The binder covered a patch of the bacterial lipopolysaccharide core heptose(I) kinase RfaP in which one face of a helix lay beside a strand and the long loop that followed it. Nonpolar side chains were interspersed there with basic ones, and parts of the loop backbone were open to hydrogen bonding.

Target sequence: MIRKIASIARCLHERGINHRDFYICHFLIDLRAADARDGYEGMHLYLIDLHRVQMRKHTPERWIIKDIAGLFFSGMDIGLTRRDLFRFIKIYSGKPLRDALRDDQKFWNRVSHRAITLYKRHFHRPPSIA

Starting minibinder, 66 residues: RIVIYFFTDDDLGFLIIENGNLFIYDADGKRLFRASLDSPDDTFEISDFLSSVRGLRDRVALAVNL

The two are predicted to dock like this:
């Protein structure tokens, strides 16, 4: 599931598209296609709530951060692990995890900071950290 | 390219985003709308274009197909 979500996010942002309501609850699973035990790879995800989507020639970094931070925020408390976060980073970046963390450290720190801030503001408590 | 499907009261339409262009089609493949991003400063909000689609259902903007 994380692999498909990261691929969708990368696909949108590479094409100048940001969602603005990019939360985990807006990914719907087509269970008819995901019946097999290895169904995560055969699973079809649908992204909904597209009425606030913006399109530009290039997606500004601030909007990329907002989308990903919203996703990370909405994934807190549902068992999102540190390993899941690293898997997202690897797939979204399209390069080895070590290179992504080295080259894009400030970007991912901004994403993480915003996600934690959103969580604290919404729930008035710190998030559970894996 | 990105294909977004949407429902109206009458049928299924679709929106294609490709190479800086936005196209809206009805179920029969008739082009209802076209817009191009000519400047880096241009921002399209999908809701602005979808608001012109008659009978659009608010709760169903479906499927980014990769």
């Amino acid at each position: 599931m994380i692999r498909k979500i990261a691929s969708i996010a990368r696909c949108l942002h590479e094409r100048g598209i940001n969602h603005r309501d990019f939360y985990i609850c807006h990914f719907l699973i087509d269970l008819r296609a995901a019946d097999a035990r290895d169904g995560y790879e055969g699973m079809h995800l649908y992204l909904i709530d597209l009425h606030r989507v913006q399109m530009r020639k290039h997606t500004p970094e601030r909007w990329i951060i907002k989308d990903i931070a919203g996703l990370f925020f909405s994934g807190m408390d549902i068992g999102l692990t540190r390993r899941d976060l690293f898997r997202f980073i690897k797939i979204y970046s399209g390069k080895p995890l070590r290179d992504a963390l080295r080259d894009d450290q400030k970007f991912w720190n901004r994403v993480s900071h915003r996600a934690i801030t959103l969580y604290k503001r919404h729930f008035h408590r710190p998030p559970s950290i894996a | 390219r990105i294909v977004i499907y949407f429902f109206t009261d009458d049928d299924l339409g679709f929106l294609i985003i490709e190479n800086g262009n936005l196209f809206i089609y009805d179920a029969d493949g008739k082009r209802l709308f076209r817009a191009s991003l000519d400047s880096p400063d241009d921002t399209f909000e999908i809701s602005d274009f979808l608001s012109s689609v008659r009978g659009l259902r608010d709760r169903v903007a479906l499927a980014v197909n990769l």

In the starting complex, binder Ile2 and Leu66 met the target helix, while binder Leu37 and residues 43 to 47 ran along the target loop from His51 to Lys57. All structures and all shifts in binding described here were computed, not measured.

## Design 1: Thr43Val

With Thr43Val, predicted binding deteriorated sharply versus the starting design. Thr43, in a binder loop, had rested against target Gln54 and Arg56 and hydrogen-bonded to the arginine. The variant could not be placed reliably on the target. Valine has nearly the shape of threonine but lacks its hydroxyl, so the missing hydrogen bond was a likely cause.

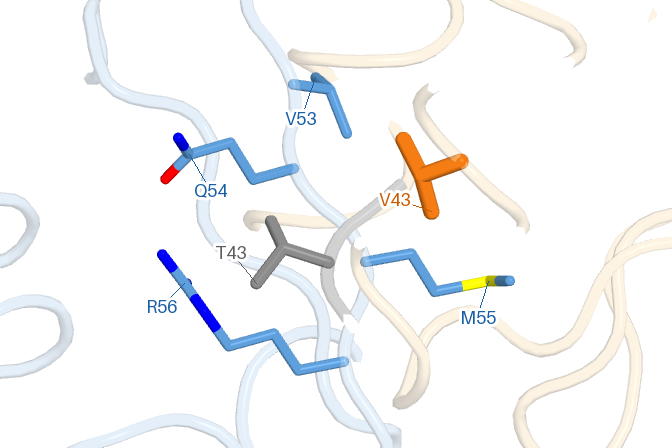
Thr43Val overlaid on the earlier pose near target Gln54, Met55 and Arg56, with the old side chain gray, the new one orange and target residues blue. Each close-up shows one of several predicted models, with close polar atoms joined by dashes; the discussion ignores those that don't recur across predictions.

## Design 2: Leu37Phe, Thr43Ser, Phe44Ile, Leu66Val

Engineering in Leu37Phe, Thr43Ser, Phe44Ile and Leu66Val made the binder a looser predicted partner. The first three positions had covered the target loop from Gln54 to Lys57, and the terminal Leu66 had touched target Cys11. No dependable model of the new complex emerged, and the loss could not be assigned to one change.

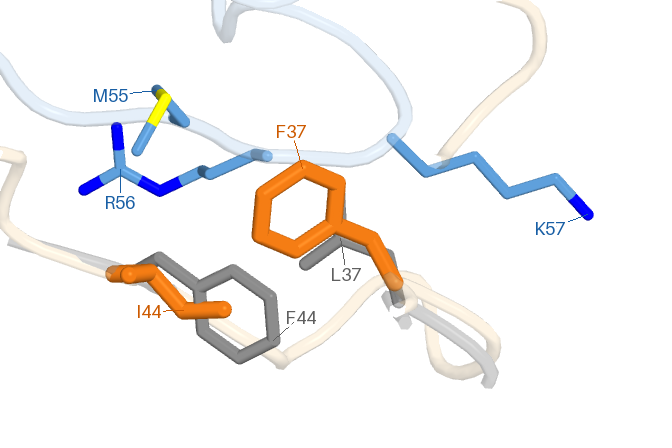
Phe44Ile and Leu37Phe beside target Met55, Arg56 and Lys57.

## Design 3: Ile2Leu, Asp42Gly, Ala61Ile, Leu62Asp

The computed verdict on Ile2Leu, Asp42Gly, Ala61Ile and Leu62Asp was much worse binding. Ile2, on the binder's first strand, had nestled among target Cys11, Leu12, Arg15 and Ile17, whereas the other three only grazed the target. The new arrangement was uncertain. Reshaping position 2 may have hurt, as may placing the charge of Asp62 near nonpolar target Leu47 and Leu50.

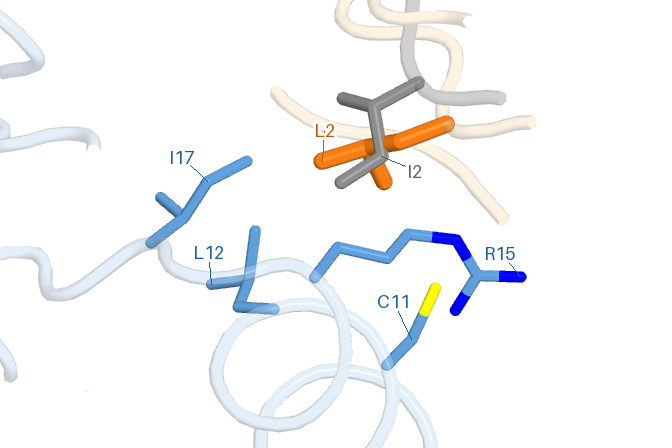
Ile2Leu among target Cys11, Leu12, Arg15 and Ile17.

## Design 4: Ile2Gln

Carrying Ile2Gln, the binder was severely impaired in predicted binding. No reliable pose was obtained, but glutamine would bring a polar amide into the largely nonpolar site that isoleucine had filled. Burying that amide without hydrogen-bond partners was a plausible cost.

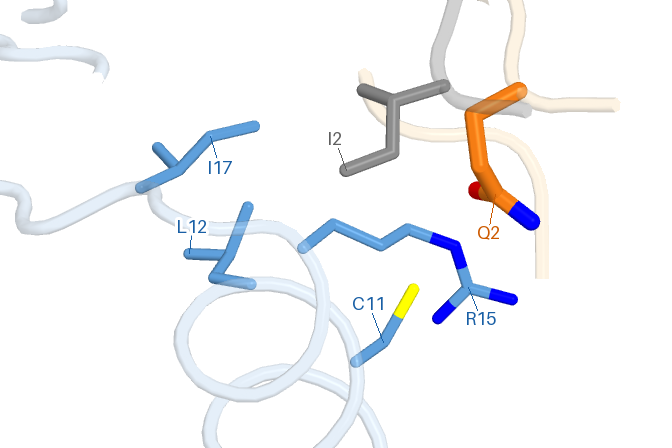
Ile2Gln overlaid on the earlier pose, with target Cys11, Leu12, Arg15 and Ile17.

## Design 5: Thr43Val, Ser47Arg

With Thr43Val and Ser47Arg, modelled binding fell below that of the starting design. Ser47, in the binder's helix, had hydrogen-bonded to the backbone of target His51, so both changes removed a hydroxyl from the interface. The decline was milder than with Thr43Val alone, but without a trustworthy structure the difference went unexplained.

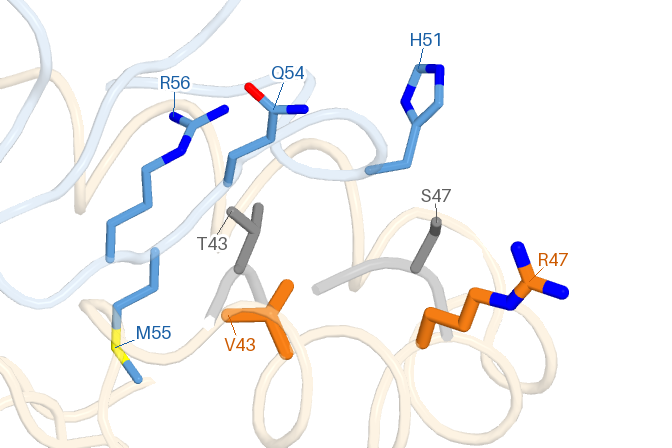
Thr43Val and Ser47Arg overlaid on the earlier pose, with target His51, Gln54 and Arg56.

## Design 6: Thr43Glu

Introducing Thr43Glu was predicted to give the target a looser partner. Glutamate could in principle have paired with target Arg56, but no well-defined complex appeared. Its longer side chain perhaps could not reproduce the close hydrogen bond and packing of threonine.

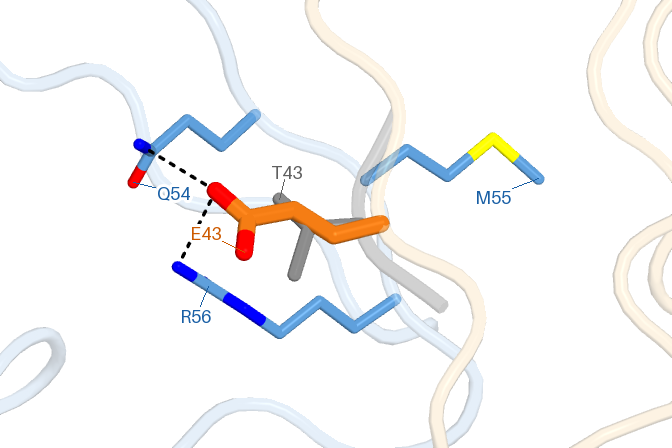
Thr43Glu beside target Gln54, Met55 and Arg56.

## Design 7: Ile17Val, Asp42Glu, Phe44Leu, Leu62Gly

For Ile17Val, Asp42Glu, Phe44Leu and Leu62Gly, the prediction was worsened binding. Binder Ile17, on the second strand, had contacted target Ile17 and Met55, and binder Phe44 had also leaned on that methionine. The variant's placement was unresolved. Smaller side chains may have thinned this packing, and the flexible Gly62 may have unsettled the binder's fifth strand.

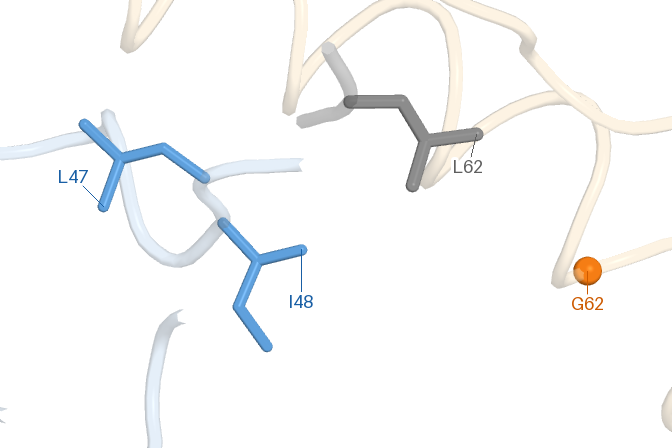
Leu62Gly overlaid on the earlier pose, with target Leu47 and Ile48.

## Design 8: Arg1Gly, Asp42Ala, Phe44Ile, Glu45Ser

Bearing Arg1Gly, Asp42Ala, Phe44Ile and Glu45Ser, the binder was impaired in computed binding. Its Arg1 and Asp42 had been marginal contacts, but Phe44 had lain against target Met55 and Glu45 had formed a salt bridge with target Arg20. Neutral serine could not keep that charge pairing, which was one possible cause, although the new contacts could not be established.

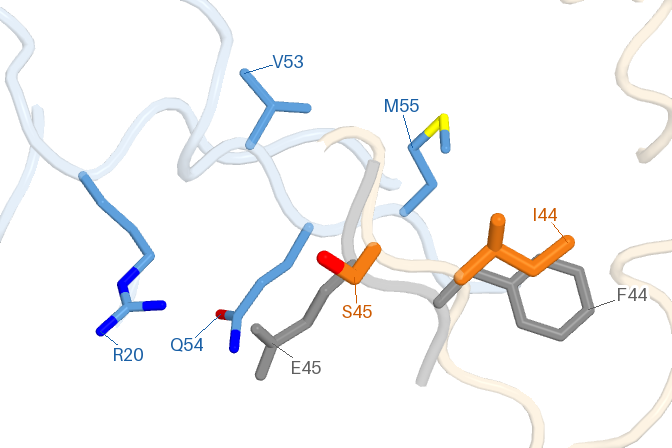
Phe44Ile and Glu45Ser with target Arg20, Val53, Gln54 and Met55.

## Design 9: Phe44Glu, Glu45Gly

With Phe44Glu and Glu45Gly, predicted binding deteriorated. The pair replaced a ring beside target Met55 with a charge and removed the side chain that had paired with target Arg20. Glycine may also have loosened the binder loop next to its backbone hydrogen bond with Met55, but the model was too uncertain to show this.

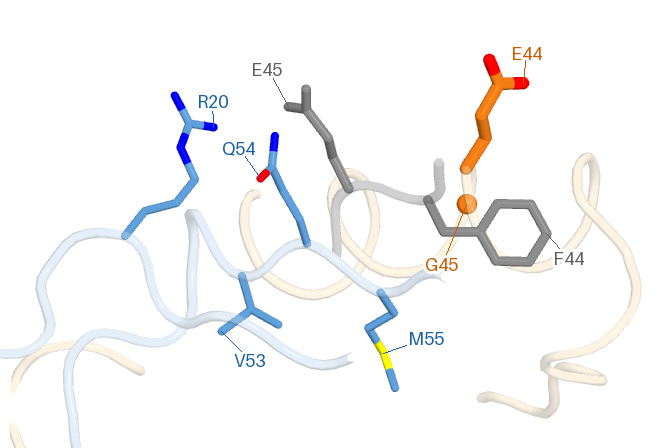
Phe44Glu and Glu45Gly with target Arg20, Val53, Gln54 and Met55.

## Design 10: Leu37Val, Ser47Thr

Building in Leu37Val and Ser47Thr yielded a looser predicted partner. Binder Leu37 had reached target Met55, Arg56 and Lys57, and valine may have been too short to do so. Threonine kept a hydroxyl at position 47 but added a methyl group. With no settled pose, neither change could be singled out.

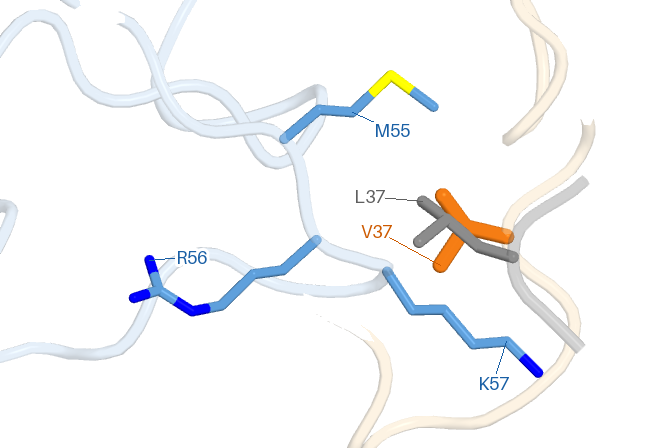
Leu37Val beside target Met55, Arg56 and Lys57.

## Design 11: Phe44Ser, Ser47His

The modelled verdict on Phe44Ser and Ser47His was greatly weakened binding. Serine offered little nonpolar surface to target Met55, while histidine put a ring where a small side chain had approached the backbone of target His51. Either could have disrupted the fit, and no credible bound arrangement was found.

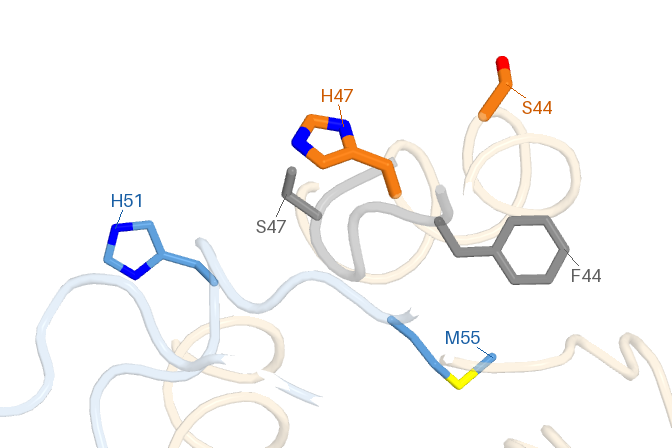
Phe44Ser and Ser47His overlaid on the earlier pose, with target His51 and Met55.

## Design 12: Leu66Tyr

Carrying Leu66Tyr, the binder was essentially unchanged in predicted binding. Leucine had packed against target Cys11, whereas tyrosine merely brushed target Lys4. Binder Ile46 gained contact with target His51, but Ser47 lost its hydrogen bond there, and Leu37 left target Met55 and Arg56. The chain end thus appeared tolerant, though the change was not kept.

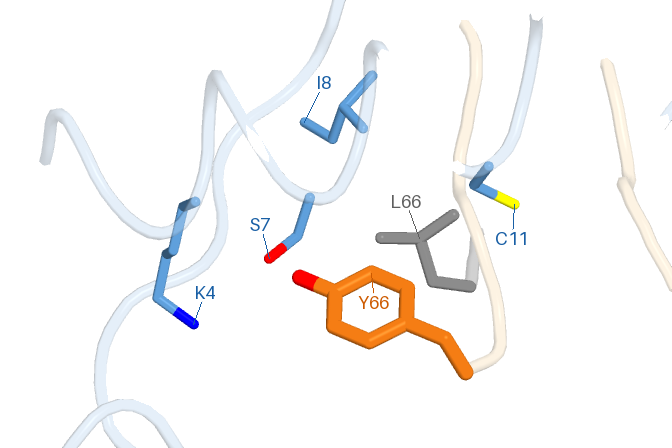
Leu66Tyr near target Lys4, Ser7, Ile8 and Cys11.

## Design 13: Ile4Gln

With Ile4Gln, computed binding dropped far below that of the starting design, still the best design so far. Ile4, on the binder's first strand, had sat against target Leu50. The variant had no clear pose, but as at position 2, a polar amide was probably a poor match for a hydrocarbon surface.

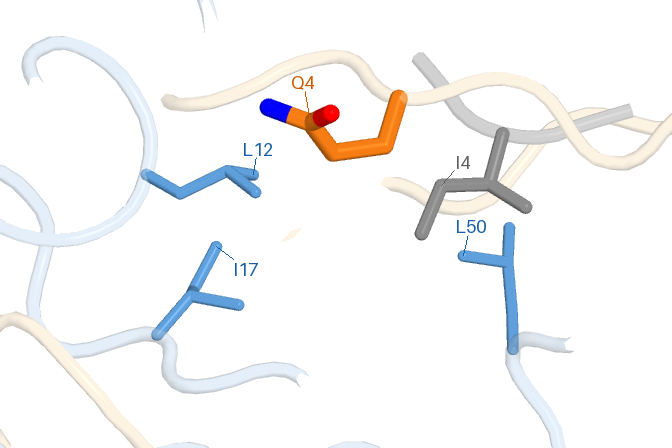
Ile4Gln overlaid on the earlier pose, with target Leu12, Ile17 and Leu50.

## Design 14: Leu37Phe, Pro40Asp, Ile46Leu, Ala63Glu

Engineering in Leu37Phe, Pro40Asp, Ile46Leu and Ala63Glu made the binder a tighter predicted partner, and all four changes were carried forward. In the binder's helix, Leu46 kept the packing and backbone hydrogen bond with target Val53 and also reached target Leu50 and Met55. Phe37 stayed on target Met55 and Arg56 but gave up Lys57. Asp40 packed against target Lys57 and His58 and hydrogen-bonded to the histidine, where proline had scarcely made contact. Glu63, unlike alanine, hydrogen-bonded to target His44 and lay against target Tyr46.

Elsewhere, binder Phe49 met target Met55 and binder Leu62 met target Leu50, while Ser47 lost its hydrogen bond. Broader nonpolar coverage plausibly helped, although this design isolated no single change.

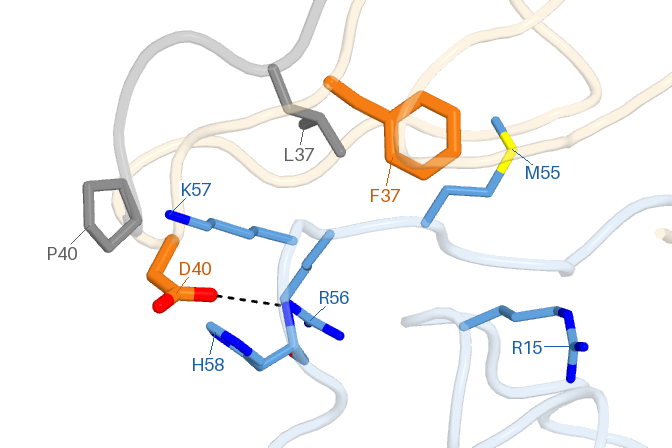
Leu37Phe and Pro40Asp with target Met55, Arg56, Lys57 and His58.

## Design 15: Leu46Ile

For the reversal Leu46Ile, the prediction was worse binding than in the best design so far. Isoleucine retained target Val53 and Met55 but traded Leu50 for His51. Binder Thr43, Phe49 and Glu63 lost packing on target Gln54, Met55 and Tyr46, respectively, and gains such as binder Phe37 on target Lys57 did not compensate. Leucine, which branches farther from the backbone, apparently fitted better and was kept.

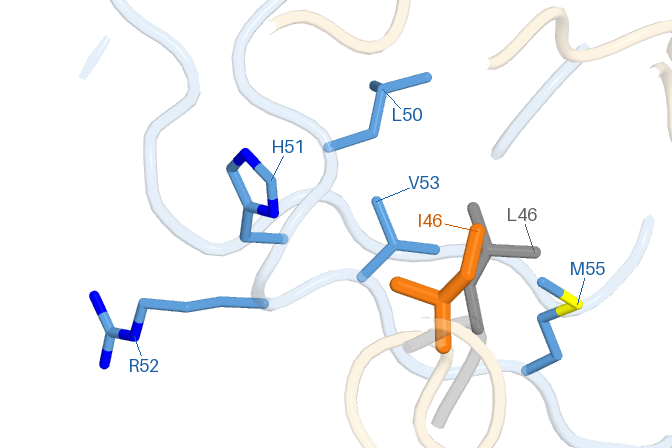
Leu46Ile with target Leu50, His51, Val53 and Met55.

## Design 16: Asp40Thr

Carrying Asp40Thr, the binder was improved in predicted binding and became the best design so far. Threonine gave up the hydrogen bonds to target His58 and only skimmed target Lys57. Binder Asp38 now packed against that lysine, while Phe44 lost its packing on target Met55. These contacts did not readily explain the gain, but they suggested that the His58 bonds were dispensable.

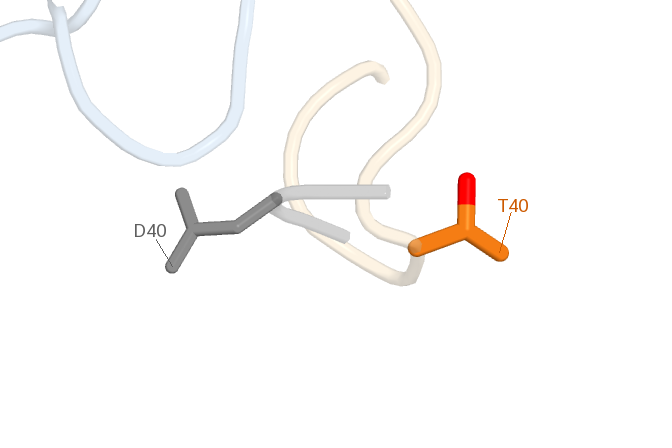
Asp40Thr with the old binder overlaid on the new pose and no target residue near enough to draw.

## Design 17: Ala61Ile, Leu62Met

With Ala61Ile and Leu62Met, modelled binding improved over the best design so far, and both changes were kept. The binder's fifth strand already lay along the target strand by this stage. Ile61 retained alanine's contact with target Tyr46 and added Ile48. Met62, like leucine, touched target Leu12, Leu47 and Leu50 and formed a backbone hydrogen bond with Leu47. Binder Leu66 gained target Ser7, while binder Tyr5 and Ile17 lost target Tyr46 and Met55, respectively.

The pair probably filled this nonpolar surface better, though their contributions were not separated. Ala61Ile had also appeared in design 3, where the accompanying changes may have masked any benefit.

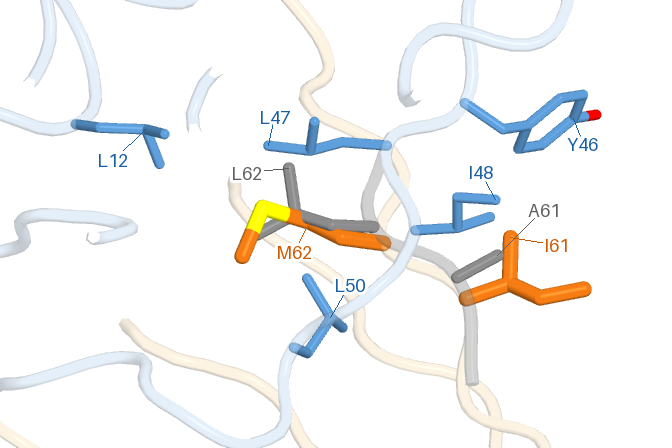
Leu62Met and Ala61Ile with target Leu12, Tyr46, Leu47, Ile48 and Leu50.

## The resulting interface

Design 17 was the best overall, with far better predicted binding than the start. It carried Leu37Phe, Pro40Thr, Ile46Leu, Ala61Ile, Leu62Met and Ala63Glu.

Final sequence: RIVIYFFTDDDLGFLIIENGNLFIYDADGKRLFRASFDSTDDTFELSDFLSSVRGLRDRVIMEVNL

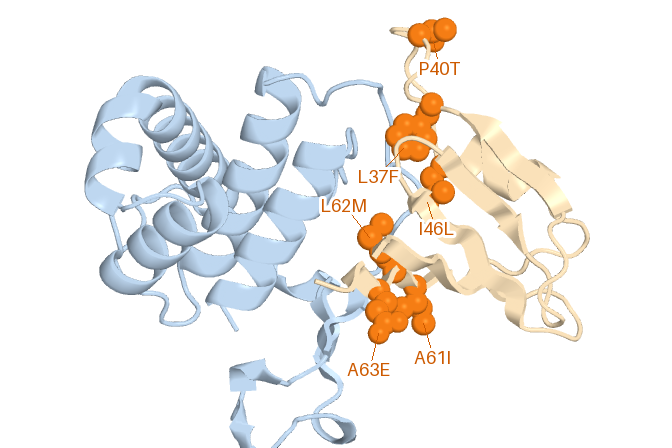
The whole final complex, with the target pale blue, the binder pale orange and side chains that differ from the start as orange spheres.

The predictions favored nonpolar binder side chains over the target's helix, strand and adjoining loop: Ile2 against Cys11 and Leu12, Ile4 against Leu50, and Ile61 with Met62 along Tyr46 to Leu50. They preferred leucine to isoleucine at binder position 46, where it spanned target Leu50, Val53 and Met55. At position 43 they favored threonine, which hydrogen-bonded to target Arg56, over valine or glutamate. Backbone hydrogen bonds from binder Phe37, Phe44, Leu46 and Met62 to target Lys57, Met55, Val53 and Leu47, respectively, accompanied this packing. Binder position 40 did better with threonine than aspartate, and position 66 tolerated tyrosine in the starting design.

The clearest changes to avoid were a polar glutamine at binder position 2 or 4 and removal of the Thr43 hydroxyl. Replacing Phe44, Glu45 or Ser47, shortening residue 37, or putting aspartate or glycine at position 62 also went with weaker predicted binding, although these were tested only in combinations.